Interviewer: What chemical problem does this site pose?

Designer: The target, a bacterial Imm-5-like domain-containing protein, presents a mostly helical surface where leucines and tyrosines lie among arginines, lysines and glutamines. A binder has to cover the greasy parts while accommodating their polar and charged neighbours. All structures and binding changes here are computed predictions, with nothing measured in a lab.

Interviewer: The target sequence is: MAPPSPELGNSTQEQESLRAVALWAADCAEQALAIFESRHPTDTRPREAIEAGREFGRGKKRDKTLRVLSLAALKAGKDADTPSKYAAQAATLAASVAYTHTDLQTGLQGVRQARHLLGPAVYAALALETATKDDSHIAADVIQRAIETAPPEVSQLLKHMPPQPREKSRLSILFADLDSALRTDESPSE

The starting design, a 63-residue minibinder, is: MKEIIRRIRRSDDDEEVERLLKELRARLMKEKGYTPDEAMEFLFDEFFESDVLEIIFKVLYGD

How do we tell their residues apart?

Designer: Mutations are always in the binder. Residues numbered above 63 are the target's, and the rest are the binder's unless I say otherwise. Each design is compared with the working design, the best so far.

Interviewer: What happens with Ser11→Leu, Glu49→Asp and Glu54→Gln?

Designer: The modelled interaction gets weaker. Loop positions 11 and 49 keep their backbone hydrogen bonds to Arg112 and His101. In helix 4, Gln54 bonds to the backbone of Arg115 but gives up Glu54's hydrogen bonds to Tyr123 and His116. That may be the cost, though three mutations share the result.

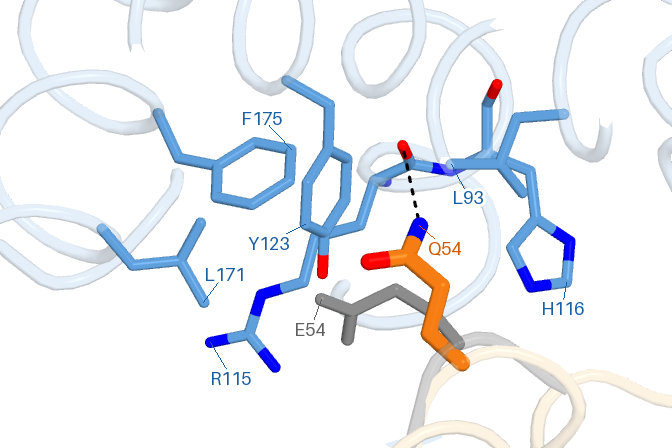
Glu54→Gln near the target's Arg115, His116 and Tyr123, with the old side chain gray, the new one orange and target residues blue. Dashes in these pictures mark polar contacts in a single prediction; only those that persist from model to model count as bonds in the text.

Interviewer: And Phe48→His, Leu53→Phe and Phe57→Asn?

Designer: Predicted binding falls sharply. Phe57 in helix 4 lies against Leu74, Gln89, Thr92, Leu93 and Tyr123, whereas the small, polar Asn reaches only Gln89. In the loop, His48 hydrogen-bonds to Ser96 but leaves Ser70. Phe53 gains contact with Thr92, Leu93 and His116, apparently too little to replace the lost nonpolar cover.

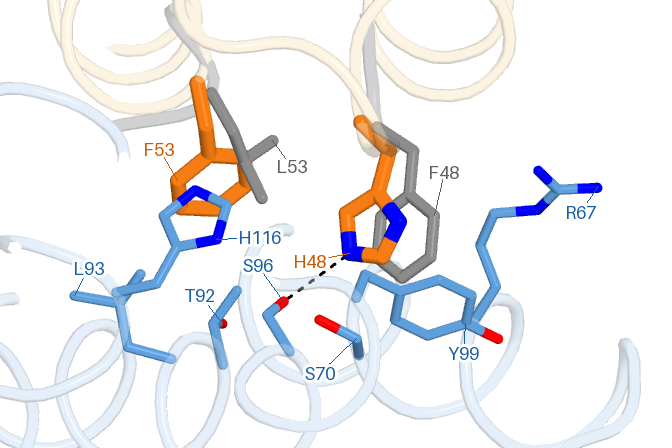
Phe48→His and Leu53→Phe with the target's Arg67, Leu93, Ser96, Tyr99 and His116.

Interviewer: What about Asp13→Glu?

Designer: The modelled interaction is essentially unchanged. Either acid at this loop position only grazes Leu108 and Arg112, so the extra length has little to act on. The starting design remains the working design.

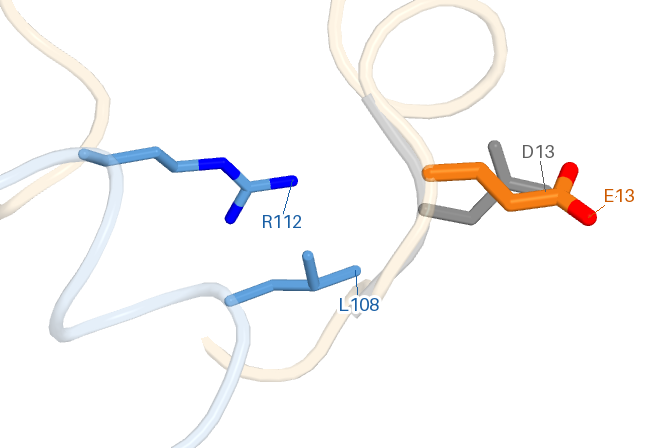
Asp13→Glu beside the target's Leu108 and Arg112.

Interviewer: How does the design with Asp51→Asn, Ile55→Asn and Phe57→Tyr fare?

Designer: It is much weaker in the model. Asn51, in the loop, keeps its neighbours but loses the salt bridge to Arg112, and Asn55 largely withdraws from that arginine. Tyr57 retains only Leu74. Its hydroxyl may fit poorly in a leucine-lined patch, but no mutation is isolated here.

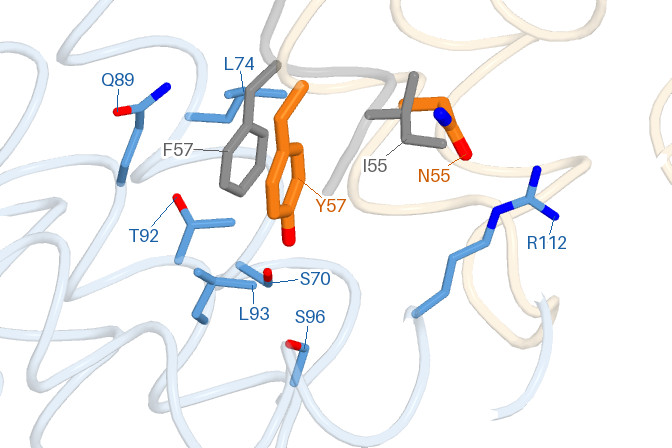
Phe57→Tyr and Ile55→Asn with the target's Leu74, Gln89, Thr92, Leu93 and Arg112.

Interviewer: What does reversing a charge with Glu54→Arg do?

Designer: Predicted binding stays about level. Arg54 sits near the like charge of Arg115, but it preserves the hydrogen bonds to Tyr123 and His116 and also touches Phe175. This suggests hydrogen bonding matters more here than the sign of the charge. The working design keeps Glu54.

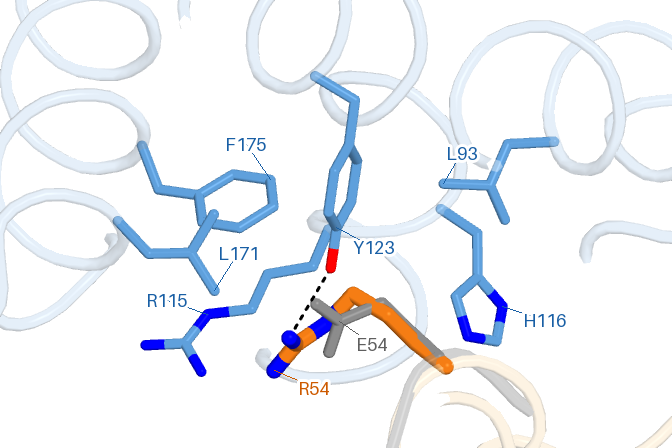
Glu54→Arg among the target's Arg115, His116, Tyr123 and Phe175.

Interviewer: And Phe48→Tyr?

Designer: The model shows no real difference. The ring still rests against Arg67, Ser70, Ser96 and Tyr99, and Tyr48 adds a hydrogen bond to the backbone of Ala95. There seems to be room for a hydroxyl but no reward, so Phe48 stays.

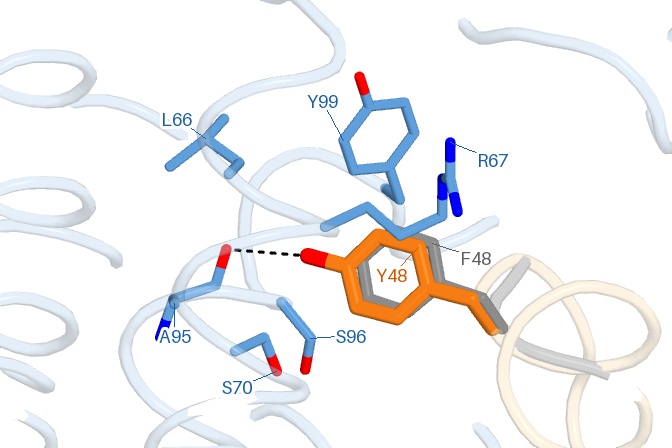
Phe48→Tyr with the target's Arg67, Ser70, Ala95, Ser96 and Tyr99.

Interviewer: What comes of Glu54→Tyr, Phe57→Arg and Leu60→Met?

Designer: Together they weaken the modelled interaction. Tyr54 trades its Tyr123 hydrogen bond for one to Arg115. Arg57 bonds to Gln89 but leaves Thr92, Leu93 and Tyr123. Met60 settles against Leu74 and Lys75, while Met40 in helix 3 loses those partners and Lys78. Any of these losses could contribute.

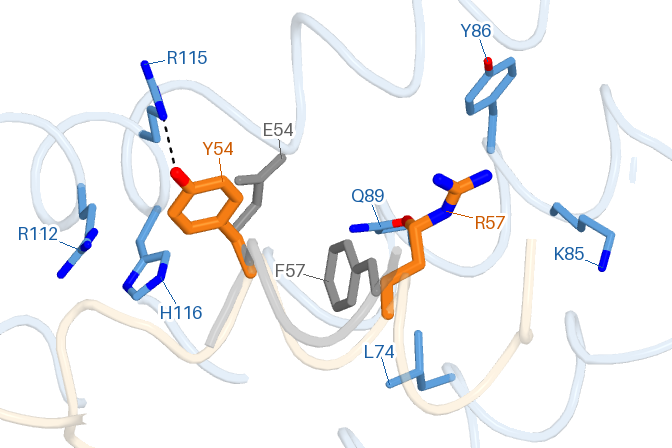
Phe57→Arg and Glu54→Tyr with the target's Leu74, Gln89, Arg112, Arg115 and His116.

Interviewer: What about Glu54→Phe alone?

Designer: The modelled interaction gets much weaker. The ring meets Tyr123, Leu171 and Phe175, a reasonable nonpolar match, but the hydrogen bond to Tyr123 and the backbone bond to His116 both disappear. Since Glu and Arg keep them, I infer that nonpolar contact is a poor substitute.

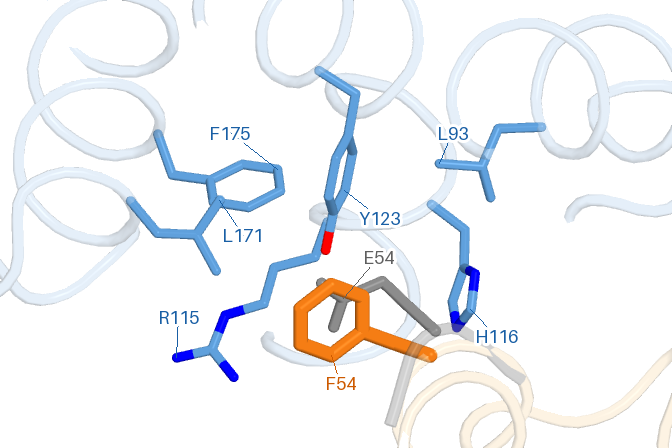
Glu54→Phe near the target's His116, Tyr123, Leu171 and Phe175.

Interviewer: And Leu53→Phe, Glu54→Lys and Ile55→Val?

Designer: Predicted binding drops. Phe53 reaches Leu93, Arg115 and His116, but the shorter Val55 loses Arg112. Lys54 approaches the positive Arg115, as Arg54 does, yet without the bonds to Tyr123 and His116. That fits the hydrogen-bond explanation without proving it.

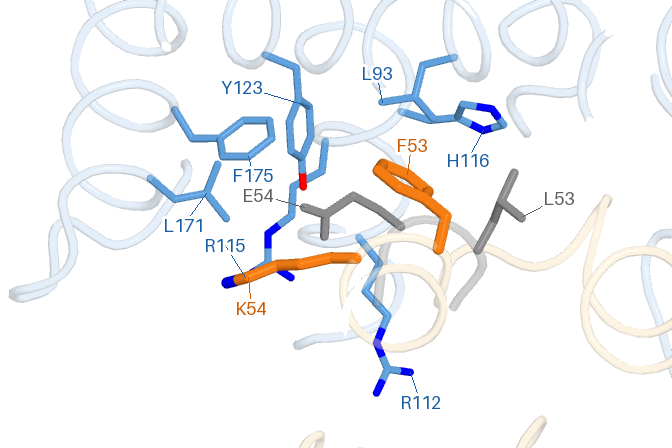
Glu54→Lys and Leu53→Phe with the target's Leu93, Arg115, His116 and Tyr123.

Interviewer: How about Asp13→Asn, Phe44→Leu and Glu54→Phe?

Designer: A large loss is predicted. Position 13 stays peripheral. In helix 3, Phe44 spans Ser70, Leu71, Leu74 and Thr92, while Leu44 reaches only Leu71. Phe54 again lacks its hydrogen bonds, and because it is so costly alone, Leu44's share is unclear.

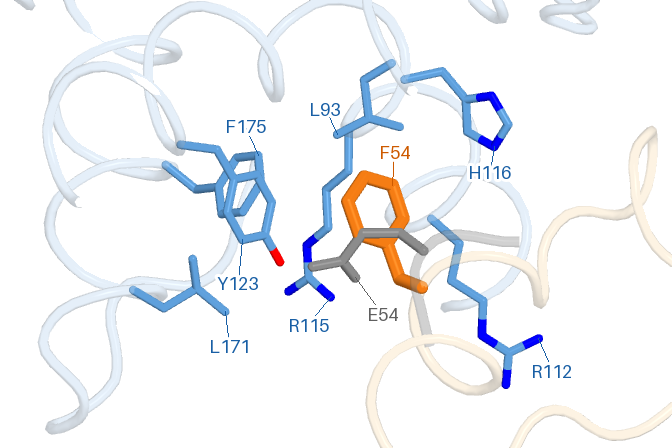
Glu54→Phe among the target's Leu93, Arg115, His116, Tyr123 and Phe175.

Interviewer: What does Leu60→Arg do?

Designer: It greatly weakens the modelled interaction. Leu60, late in helix 4, only brushes Leu74 and Lys78. Arg60 makes firmer contact with Leu74, but Met40 loses Leu74, Lys75 and Lys78. The longer side chain may displace Met40, as Met60 also seems to, and positive charge beside two lysines may add to the cost.

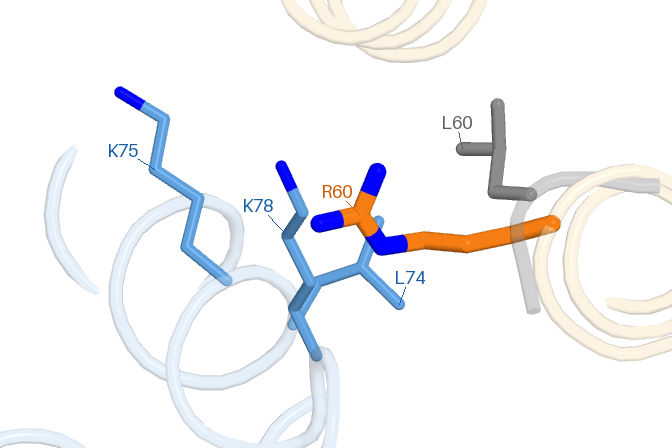
Leu60→Arg beside the target's Leu74, Lys75 and Lys78.

Interviewer: And Asp14→Asn?

Designer: The modelled interaction gets stronger, and this becomes the working design. Asp14, in helix 2, forms salt bridges with Arg112 and Arg115. Asn14 replaces them with a hydrogen bond to Arg112 and stays against Leu108. The contacts alone don't explain the gain, though a neutral amide may be easier to bury beside a leucine.

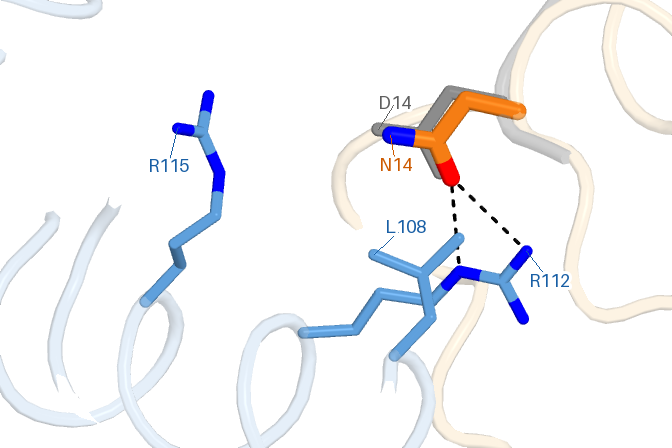
Asp14→Asn with the target's Leu108, Arg112 and Arg115.

Interviewer: With Asn14 in place, what about Ile55→Glu?

Designer: Binding is predicted to weaken. Glu55 turns a nonpolar contact with Arg112 into a salt bridge, but Asp51 loses its own bridge to that arginine, and Glu54 lies less closely against Tyr123. The two acids probably compete for one partner.

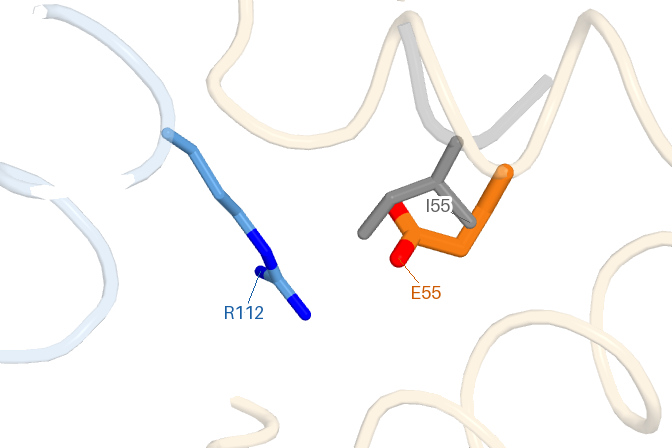
Ile55→Glu next to the target's Arg112.

Interviewer: And Ser50→Tyr?

Designer: The model gives a far weaker interaction. Neither residue makes much target contact from this loop position, but the neighbours shift. Glu49 loses its backbone bond to His101, Asp51 leaves Gln109, and Glu54 loses its hydrogen bond to Tyr123. The bulky ring seems to disturb the loop's seating.

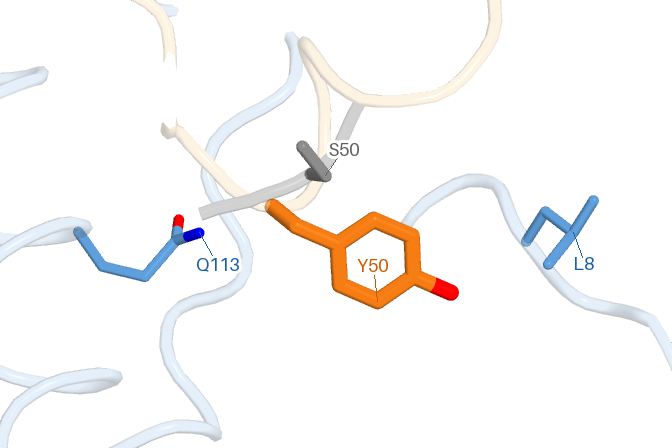
Ser50→Tyr with the target's Leu8 and Gln113.

Interviewer: What follows from Phe44→Tyr, Asp45→Asn and Glu49→Leu?

Designer: Modelled binding weakens a great deal. Tyr44 gains a hydrogen bond to Ser70 but leaves Arg67, and Asn45 loses the salt bridge that Asp45 makes with Arg67 in the working design. Leu49 keeps Tyr99 and His101. Removing two acids near Arg67 could be responsible, as could the added hydroxyl.

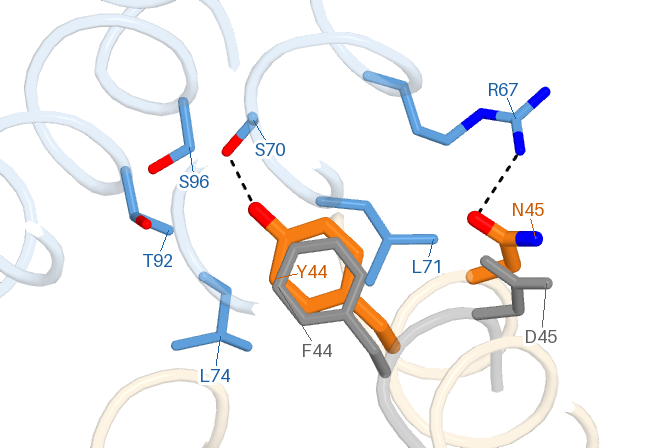
Phe44→Tyr and Asp45→Asn with the target's Arg67, Ser70, Leu71, Leu74 and Thr92.

Interviewer: And Met40→Gln, Asp51→Glu and Tyr61→Val?

Designer: The predicted interaction is much weaker, and the binder shifts position. Tyr61, at the end of helix 4, hydrogen-bonds to the backbone of Leu74 and touches Gly77, Lys78, Lys85 and Gln89, while Val61 holds none of them. Gln40 moves toward Arg67 and Leu71, Glu51 pairs with Arg115 instead of Arg112, and Asn14 loses its contacts. With so much movement, the causes can't be separated.

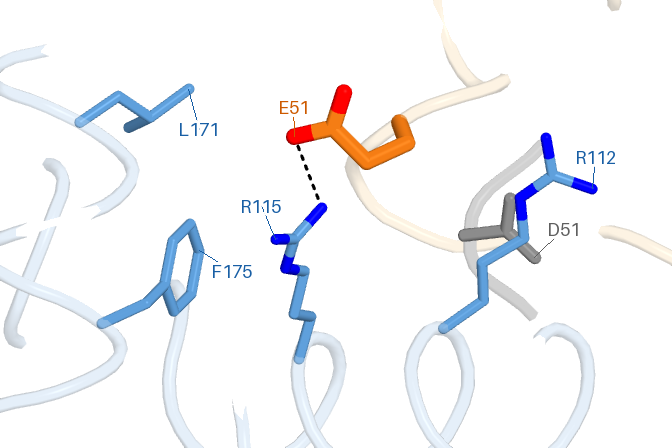
Asp51→Glu near the target's Arg112 and Arg115, with the old binder laid onto the new pose.

Interviewer: What about Arg10→Thr, Met40→Glu and Tyr61→Ser?

Designer: These bring a steep fall in predicted binding. Position 10, in helix 1, hardly meets the target either way. Glu40 forms a salt bridge with Lys78 but abandons Leu74 and Lys75, and Ser61 reaches only Lys85. Phe44 and Phe57 also lose contact with Thr92 and Tyr123, respectively. A salt bridge apparently cannot make up for so much uncovered surface.

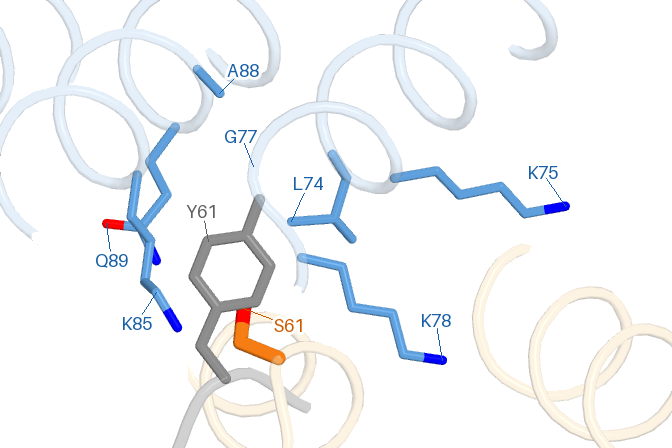
Tyr61→Ser with the target's Leu74, Gly77, Lys78, Lys85 and Gln89.

Interviewer: And Asp51→Asn, Val52→Ile and Leu53→Lys?

Designer: This combination strengthens the modelled interaction and becomes the working design. Asn51 exchanges its salt bridge for hydrogen bonds to Arg112 and to both the side chain and backbone of Gln109. Ile52 stays against Arg112, although Ile55 loses that contact. Where Leu53 makes little contact, Lys53 lies along Leu93, Ser96 and His116, with a backbone bond to His116. Ser11 and Asp12 also gain bonds to Gln109 as Arg9 loses one. The richer network plausibly helps, but the credit belongs to the set, especially as Asn51 also appears in a design predicted to be much weaker.

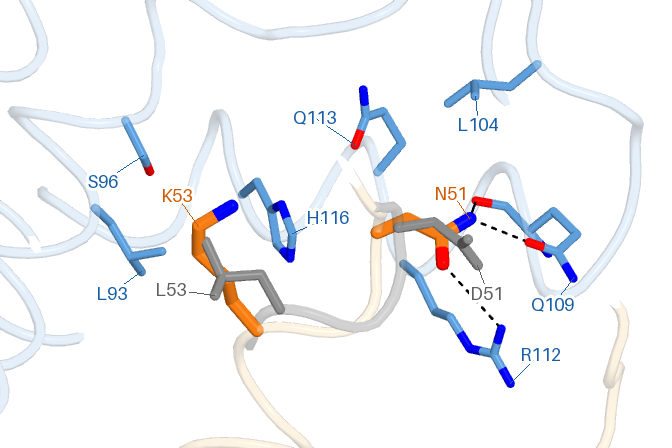
Asp51→Asn and Leu53→Lys with the target's Leu93, Ser96, Gln109, Arg112 and His116.

Interviewer: Which design is best overall?

Designer: That one, carrying Asp14→Asn, Asp51→Asn, Val52→Ile and Leu53→Lys. Its modelled interaction is far stronger than the starting design's, and the interface is predicted with confidence.

Its sequence is: MKEIIRRIRRSDDNEEVERLLKELRARLMKEKGYTPDEAMEFLFDEFFESNIKEIIFKVLYGD

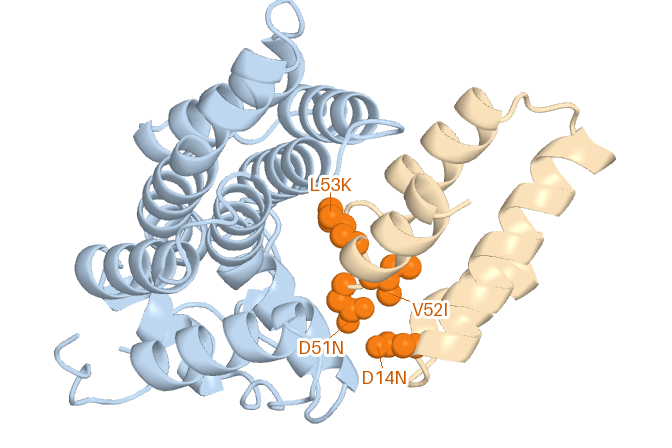
The whole final complex, with the target pale blue, the binder pale orange and the side chains that differ from the start as orange spheres.

Interviewer: So what does this target want from a binder?

Designer: The predictions favor large rings around Leu74, namely Phe44, Phe57 and Tyr61, with Met40 against Lys75 and Lys78, although the evidence comes mainly from combined mutations. Position 48 takes Phe or Tyr between Arg67 and Tyr99. Position 54 does best with a side chain that hydrogen-bonds to Tyr123, either Glu or Arg. Around Gln109 and Arg112, the model favors neutral amides, with Asn14 helping alone and Asn51 in company with Ile52 and Lys53.

The predictions argue against shrinking those rings, or placing a bulky ring at 50, Phe at 54, Arg at 60 or a competing acid at 55. Although the target's surface is rich in positive charge, more salt bridges do not reliably mean stronger predicted binding.